# Fitting a nanobody to a bacterial ribosomal RNA methyltransferase

## The starting design and how it sat

The target was bacterial ribosomal RNA large subunit methyltransferase H, an enzyme that methylates the RNA of the large ribosomal subunit; the sequence shown may be one domain of it. The binder was a nanobody, numbered sequentially along its chain. Every structure and every outcome described here was computed, not measured in a laboratory.

Target sequence: MKIRLISIGRTEDDYIRIGAEHFIRQLRVYNPLEEIRIKGVKAGVREDVSKSLDLEGEKILKRLNPRDRVILLDRLGKGMTSEAFACFLDEALKAPVRSVSFVIGSAEGVSGSIRKRSDGILSLSKMTLTHELTRLLLLEQIYRGFTILRGKRYHR

Starting binder sequence: QVQLQESGGGLVQPGGSLTLSCAASGYAGLMGAMGWFRQAPGKENEGVAAIKVPSGDTTYADSVKGRFTISRDNAKDTVYLRMNSLKPEDTAIYYCASIYSLSLSLSTVRYWGQGTQVTVSS

Predicted complex (target, then binder):
Amino acid sequence: MKIRLISIGRTEDDYIRIGAEHFIRQLRVYNPLEEIRIKGVKAGVREDVSKSLDLEGEKILKRLNPRDRVILLDRLGKGMTSEAFACFLDEALKAPVRSVSFVIGSAEGVSGSIRKRSDGILSLSKMTLTHELTRLLLLEQIYRGFTILRGKRYHR
Amino acid sequence: QVQLQESGGGLVQPGGSLTLSCAASGYAGLMGAMGWFRQAPGKENEGVAAIKVPSGDTTYADSVKGRFTISRDNAKDTVYLRMNSLKPEDTAIYYCASIYSLSLSLSTVRYWGQGTQVTVSS
Repeated sequence: MKIRLISIGRTEDDYIRIGAEHFIRQLRVYNPLEEIRIKGVKAGVREDVSKSLDLEGEKILKRLNPRDRVILLDRLGKGMTSEAFACFLDEALKAPVRSVSFVIGSAEGVSGSIRKRSDGILSLSKMTLTHELTRLLLLEQIYRGFTILRGKRYHR
Repeated sequence: QVQLQESGGGLVQPGGSLTLSCAASGYAGLMGAMGWFRQAPGKENEGVAAIKVPSGDTTYADSVKGRFTISRDNAKDTVYLRMNSLKPEDTAIYYCASIYSLSLSLSTVRYWGQGTQVTVSS
């Protein structure tokens, strides 16, 4: 079972890059994570950003298999405890699905087609986070989920 | 853990209406789709209706199209089955299910609820 993280954009800040690399490396001990970074589509500063989101959505959909479990990150999604998330990871990895693919859009979000494709929408916080902080936090929470499943003392 | 609890079953006359509810807990919102399945006495279990929770897309068995409506309330983690124009053939134990995809196949079911009896008799 593969865990994948599909995200729009690139990392500009060293503290995000170093932190993300740390958790991706730590996850190799439990369940390797494949990260897929997709270049964002620039739309300027207009309200008509939907065309850029649609193009980004097409790129994301090309990386997804119909049998994948797709989880979209959105602050308005479903929140849960780290323990509930660990249970989700354990269940999803035992399921007859090809992979669990987490999707993080650009700062402007994702297209309607990605929302329609999604099998769940996860919120890590009701607060607004940058997409790069969301990426870092998600990686930490996936790692934490595996430490919970293995009884490691990282989660207190 | 996903836990599913059905309610709303009962006895109803032919032509009557009934609404079933299914309350989901835990990480159920990340499970993709929810469905209703039923088992009539002496018959095989069959899919009735399914809904993809994030999008609201639905599918129905041919035998219930136009009479049954599946819907969801994501704020309450609840899925409903509104059953109109009920027939004696609809008599069954109705099960809520967490399912992998928008499908009525039994092979897609992850978790079953406890079931609720619906009886349609004159």

In the starting model, CDR1 lay against a target helix and its neighboring strands. Binder Tyr27 packed on target Met80, Cys87, Phe88 and Glu91, while Leu30 reached Ile71, Met80, Phe88, Gly120 and Leu122. The backbone of Gly32 hydrogen-bonded to the backbone of target Asp119. In CDR2, Lys52 formed a salt bridge with Asp119, Pro54 packed on Asp119, Gly120 and Ile121, and Ser55 packed on Lys116. In CDR3, Tyr100 covered Ala95 and Pro96, and Arg110 and Tyr111 both met Glu91. Framework Asp77 paired with Lys78.

## The CDR2 edge and the CDR1 backbone

The first candidate carried D57N. Asp57, in CDR2, had only grazed target Lys116. The binder bearing D57N was predicted to engage the target less tightly than the starting design, which stayed the best so far. The model settled on no reliable placement for Asn57, so contacts cannot explain the result. Losing a negative charge near a lysine may have contributed.

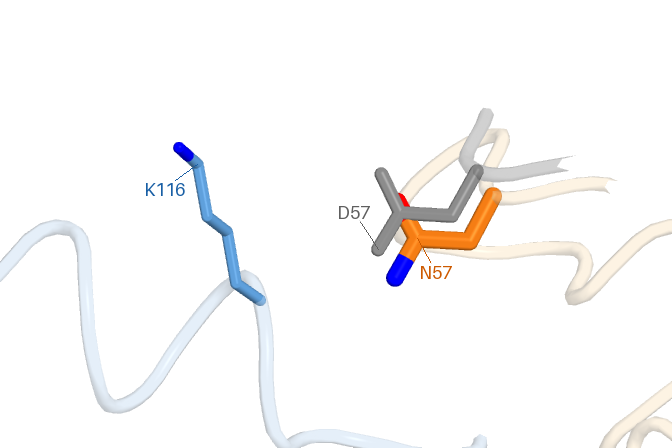
D57N in CDR2, with the old side chain in gray, the new one in orange and target Lys116 in blue. These views use one predicted model apiece and draw its polar contacts as dashes; the description keeps to bonds found in a majority of the models.

The next candidate carried G32Y, at the CDR1 glycine whose backbone bonded to that of target Asp119. Introduced into this binder, G32Y was a predicted setback for binding, and it was dropped. Tyr32 had no dependable modelled position. A likely reason is that a bulky side chain was hard to fit where glycine had none.

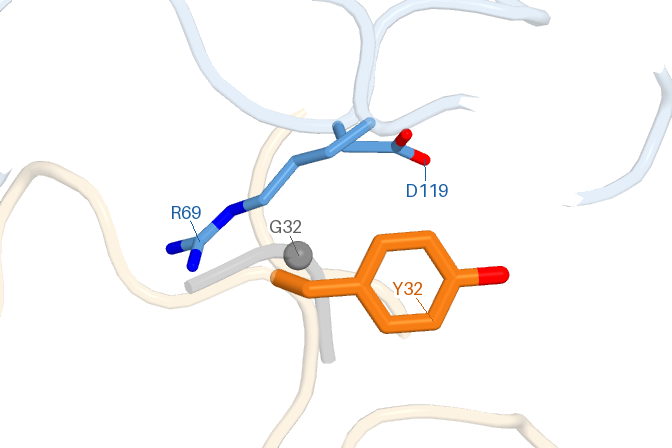
G32Y in CDR1, shown with target Arg69 and Asp119.

## The helix face and the CDR3 contacts

The third candidate carried Y27I. Tyr27 had packed on target Met80, Cys87, Phe88 and Glu91. The Y27I variant was predicted to keep its affinity, so the best design so far did not change. Ile27 still packed on Cys87, Phe88 and Glu91 but left Met80, while Pro54 gained Ser118. Isoleucine is also hydrophobic, which probably let it stand in for tyrosine.

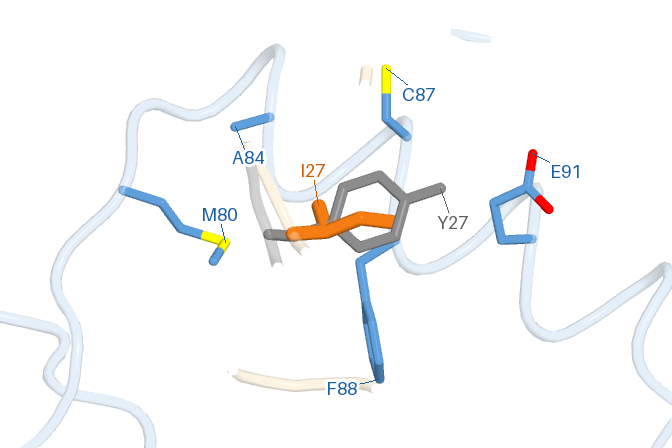
Y27I in CDR1, shown with target Met80, Cys87, Phe88 and Glu91.

The fourth carried Y100V, replacing the CDR3 tyrosine that had packed on target Ala95 and Pro96. Y100V was likely a wash, by prediction, and was not carried forward. Val100 only brushed Arg69. Elsewhere, Met31 now packed on Glu91 and Pro54 on Ser118, and these gains may have offset the loss.

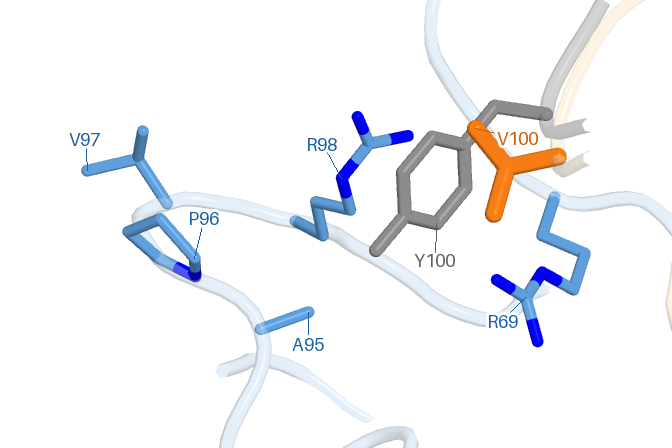
Y100V in CDR3, shown with target Arg69, Ala95 and Pro96.

The fifth carried R110H. Arg110 had formed a salt bridge with target Glu91, packed on it and hydrogen-bonded to its backbone, though it also sat near the like-charged Arg69. The binder bearing R110H was predicted to engage the target about as tightly as the best design so far, which was kept. His110 still packed on Glu91 and hydrogen-bonded to it, and Pro54 gained Ser118. Histidine's polar ring probably preserved enough of the Glu91 interaction.

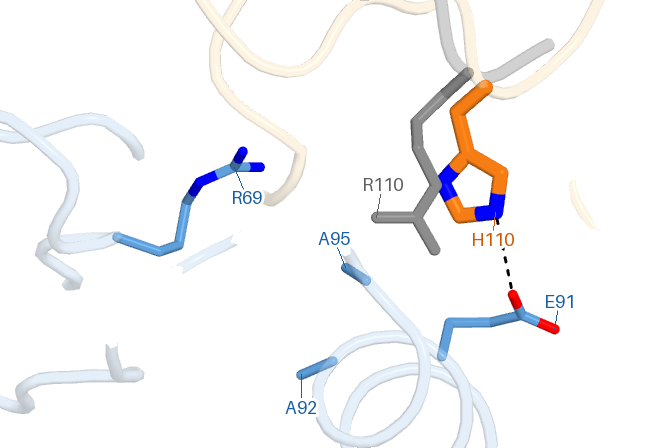
R110H in CDR3, shown with target Arg69 and Glu91.

## The tip of CDR1

The sixth candidate carried G29F. Gly29 had lain at the margin of target Asp119, Gly120 and Ile121. Introduced into this binder, G29F was a predicted improvement for binding and was carried forward. Yet Phe29 itself made only faint contact with Asp119 and Gly120. Met31 gained Glu91, while Tyr27 lost Met80 and Leu30 lost Ile71. These mixed changes do not clearly explain the gain.

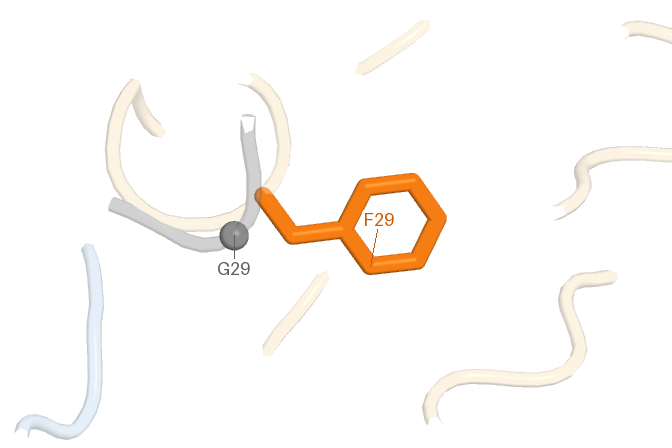
G29F in CDR1, with no target residue close enough to be drawn.

The seventh combined F29G, M31G and L106R. Phe29 touched the target lightly, Met31 packed on target Glu91, and Leu106, in CDR3, had no steady contact. The variant with all three mutations was predicted to lose a great deal of affinity, and the best design so far kept Phe29, Met31 and Leu106. No new contacts could be read with confidence. Removing two hydrophobic side chains may have hurt, but the mutations were not tested separately.

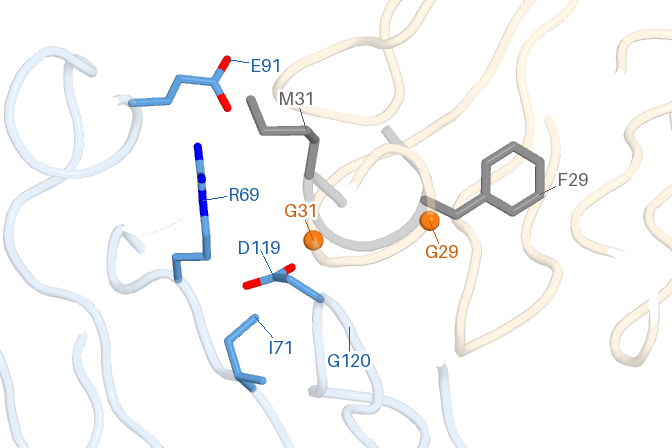
F29G and M31G in CDR1, shown with target Arg69, Glu91 and Asp119.

## CDR2 and position 100

The eighth candidate combined P54V, D57E and Y100S. By now Pro54 packed on target Ser118, Asp119, Gly120 and Ile121; Asp57 had a salt bridge with Lys116; and Tyr100 packed on Arg69, Ala95 and Pro96 and hydrogen-bonded to Glu91. Together, the three mutations were likely an improvement, by prediction, and all were carried forward. Val54 kept all of its predecessor's contacts, but Glu57 and Ser100 had no steady ones. Lys52 lost its hydrogen bonds to the backbone of Lys116 and Arg117, and moved away from the like charge of Arg117. The contacts do not account for the gain, nor show which mutation supplied it.

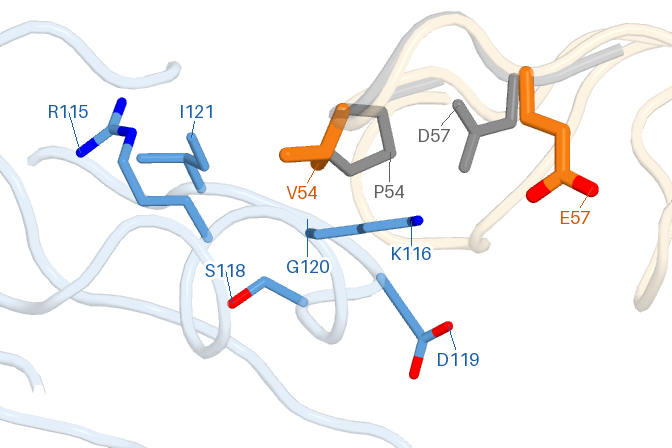
P54V and D57E in CDR2, shown with target Lys116, Ser118, Asp119 and Ile121.

The ninth carried S100Y, acting on the serine that had no steady target contact. The binder bearing S100Y was predicted to engage the target more tightly than the best design so far, and it took that place, with Phe29, Val54 and Glu57 retained. Tyr100 again packed on Arg69, Ala95 and Pro96 and hydrogen-bonded to Glu91. A large aromatic side chain with a polar hydroxyl probably suited this mixed surface better than small serine.

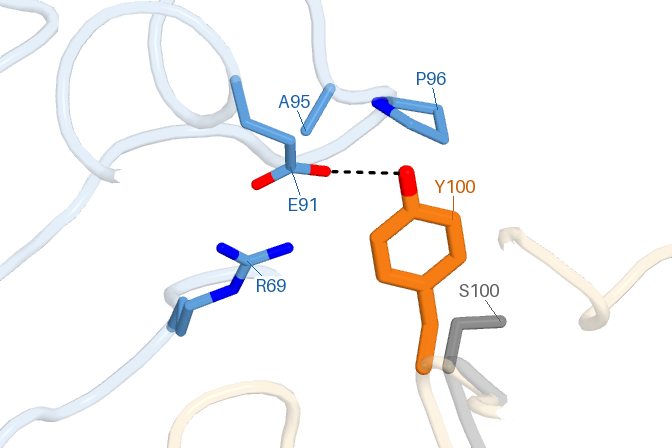
S100Y in CDR3, shown with target Arg69, Glu91, Ala95 and Pro96.

## CDR1 and CDR3 together

The tenth candidate combined Y27F, L30R and Y111F. Tyr27 packed on target Cys87, Phe88 and Glu91; Leu30 on Met80, Phe88, Gly120, Ile121 and Leu122; and Tyr111 made slight contact with Glu91. Introduced into this binder, the trio was a large predicted setback for binding, and none of it was kept. No trustworthy contacts emerged. Placing a charged arginine in leucine's largely hydrophobic site may have been costly, but the trio was not separated.

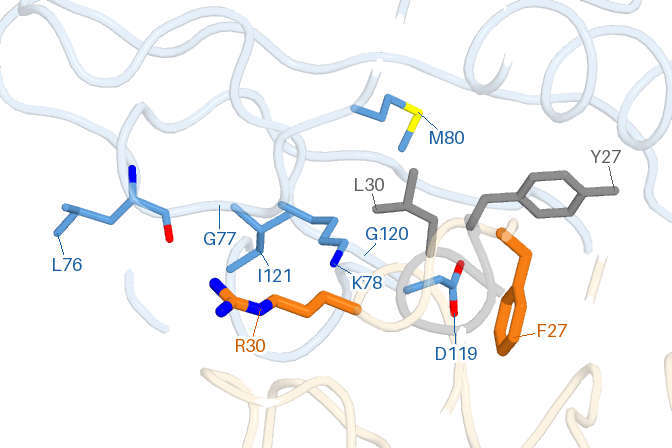
Y27F and L30R in CDR1, with the variant laid onto the earlier design's pose near target Lys78, Met80 and Ile121.

The eleventh carried Y100R, replacing the tyrosine that packed on target Arg69, Ala95 and Pro96 and hydrogen-bonded to Glu91. The Y100R variant was predicted to lose affinity, and Tyr100 stayed. Arg100 merely skimmed Pro96, although Tyr27 gained Met80 and the backbone of Met31 hydrogen-bonded to Arg69. Arginine lacks an aromatic ring and brings a positive charge toward Arg69, a plausible source of the loss.

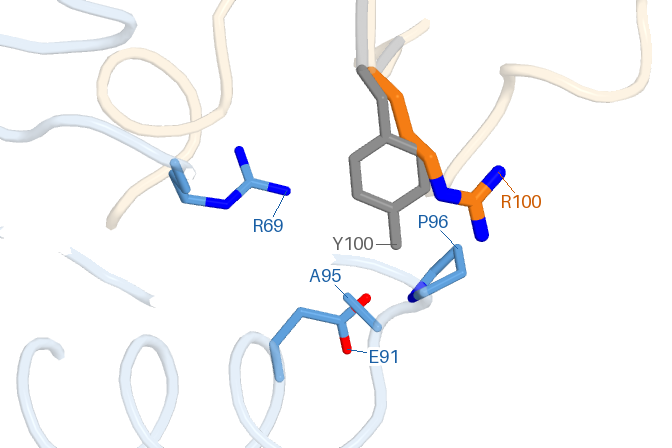
Y100R in CDR3, shown with target Arg69, Glu91, Ala95 and Pro96.

## The hydrophobic center of CDR1

The twelfth candidate carried Y27S, at the tyrosine packed on target Cys87, Phe88 and Glu91. Y27S was likely a large setback, by prediction, and was not adopted. Ser27 made only passing contact with Met80, Ala84 and Phe88. Serine is probably too small and polar to replace the hydrophobic packing.

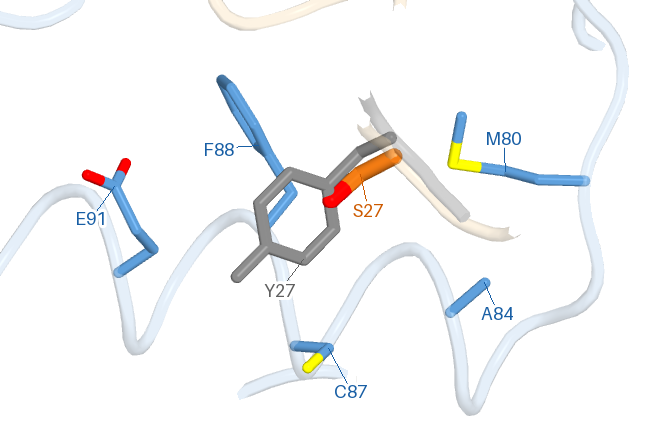
Y27S in CDR1, shown with target Met80, Cys87, Phe88 and Glu91.

The thirteenth carried L30V. Leu30 packed on target Met80, Phe88, Gly120, Ile121 and Leu122. The binder bearing L30V was predicted to engage the target far less tightly than the best design so far, which was retained. Val30 packed on Lys78 and Met80, and its backbone hydrogen-bonded to that of Ile121. Tyr27 gained a hydrogen bond to Glu91; Met31 exchanged Glu91 for Ile71 and Phe88; Val54 lost Ser118 and Tyr100 lost Pro96. Valine's smaller side chain probably filled the site less well.

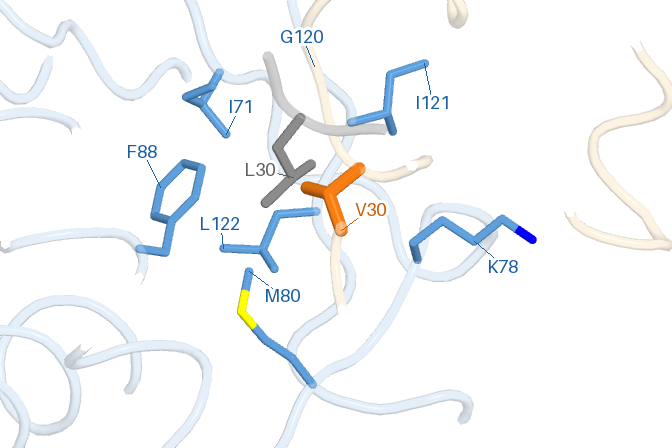
L30V in CDR1, shown with target Lys78, Met80, Phe88, Ile121 and Leu122.

## Charge and shape across the loops

The fourteenth candidate carried K52E, at a CDR2 lysine that now made only marginal contact with target Lys116. Introduced into this binder, K52E was a large predicted setback for binding, and Lys52 stayed. Glu52 had no reliable modelled position, so the contacts offer no explanation. A negative charge in the neighborhood of target Asp119 may have been unfavorable.

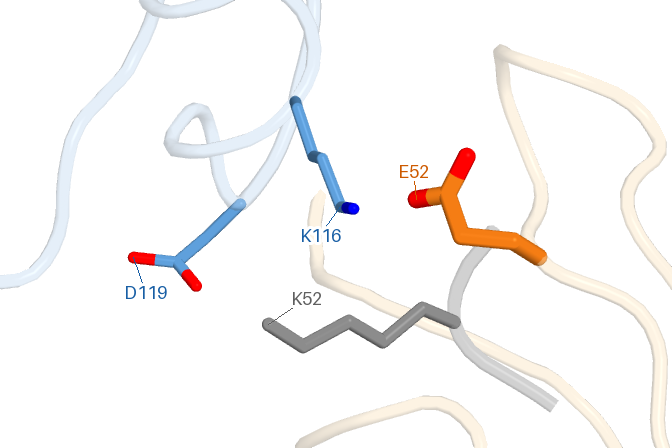
K52E in CDR2, shown with target Lys116 and Asp119.

The fifteenth carried L30I, again at the leucine packed on target Met80, Phe88, Gly120, Ile121 and Leu122. The L30I variant was predicted to lose much of its affinity, and Leu30 remained. Ile30 packed only on Lys78 and Met80, while Met31 exchanged Glu91 for Phe88. Isoleucine matches leucine in size and hydrophobicity, so its different branching probably mattered.

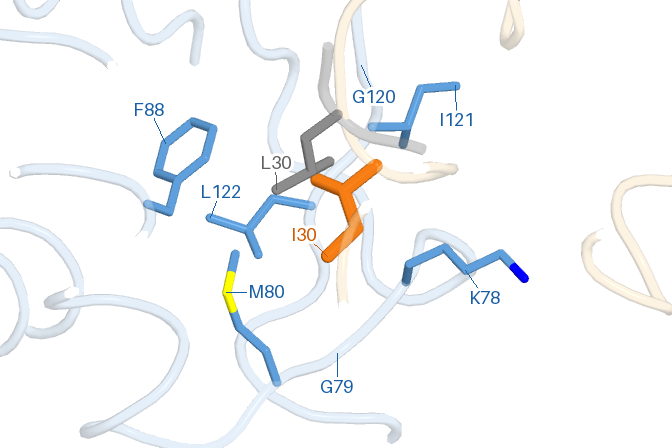
L30I in CDR1, shown with target Lys78, Met80, Phe88, Ile121 and Leu122.

The sixteenth carried Y111K, at the CDR3 tyrosine lying lightly against target Glu91. Y111K was likely a setback, by prediction, and Tyr111 was kept. Lys111 formed a salt bridge with Glu91, the backbone of Met31 hydrogen-bonded to Arg69, Met31 packed on Phe88, and Arg110 hydrogen-bonded to the backbone of Glu91. These added contacts do not explain the loss; with Arg110 already paired to Glu91, a second positive charge may have added little.

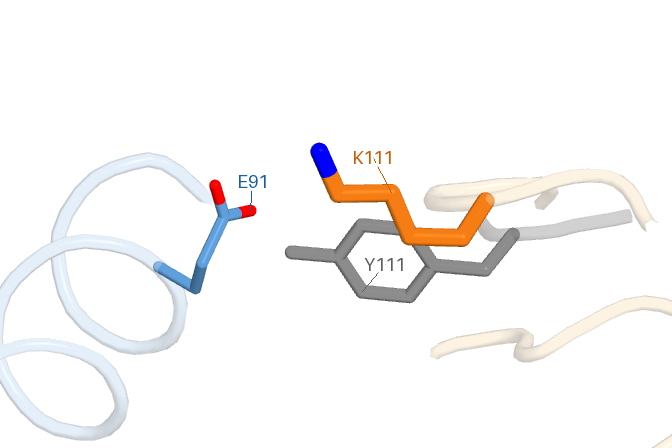
Y111K in CDR3, shown with target Glu91.

## The overall best design

The overall best was the ninth candidate, which differed from the start by G29F, P54V and D57E. It was predicted to bind far better than the starting design, though its modelled interface drew only moderate confidence.

Final binder sequence: QVQLQESGGGLVQPGGSLTLSCAASGYAFLMGAMGWFRQAPGKENEGVAAIKVVSGETTYADSVKGRFTISRDNAKDTVYLRMNSLKPEDTAIYYCASIYSLSLSLSTVRYWGQGTQVTVSS

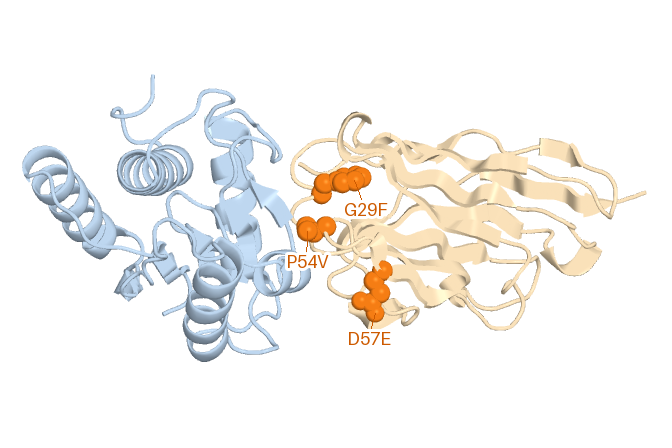
The whole final complex, with the target in pale blue, the binder in pale orange and the side chains that differ from the start as orange spheres.

## What this target wants from a binder

The predictions favored a hydrophobic CDR1 against target Met80, Phe88 and the strand at Gly120 to Leu122. Position 30 was the most exacting: leucine was favored, and even valine and isoleucine were predicted to cost a great deal. Position 27 wanted a sizeable hydrophobic side chain; isoleucine matched tyrosine in the starting design, whereas serine, tried later, fell far short. Phenylalanine at position 29 was favored despite its faint contacts, and glycine was preferred to tyrosine at position 32.

In CDR2, the predictions favored lysine over glutamate at position 52. At position 57, asparagine did worse than aspartate, while glutamate belonged to a successful combination, which hints that a negative charge is useful there. Valine at position 54 came from that same combination, so its own share is unknown.

In CDR3, tyrosine at position 100 was favored over serine and arginine near Arg69, Ala95 and Pro96, although valine had matched it in the starting design. Glu91 called for a partner at position 110, where arginine and histidine performed alike; lysine at position 111 was not favored. The changes to avoid, on these predictions, are trimming or reshaping Leu30, making position 27 small and polar, and reversing the charge at position 52.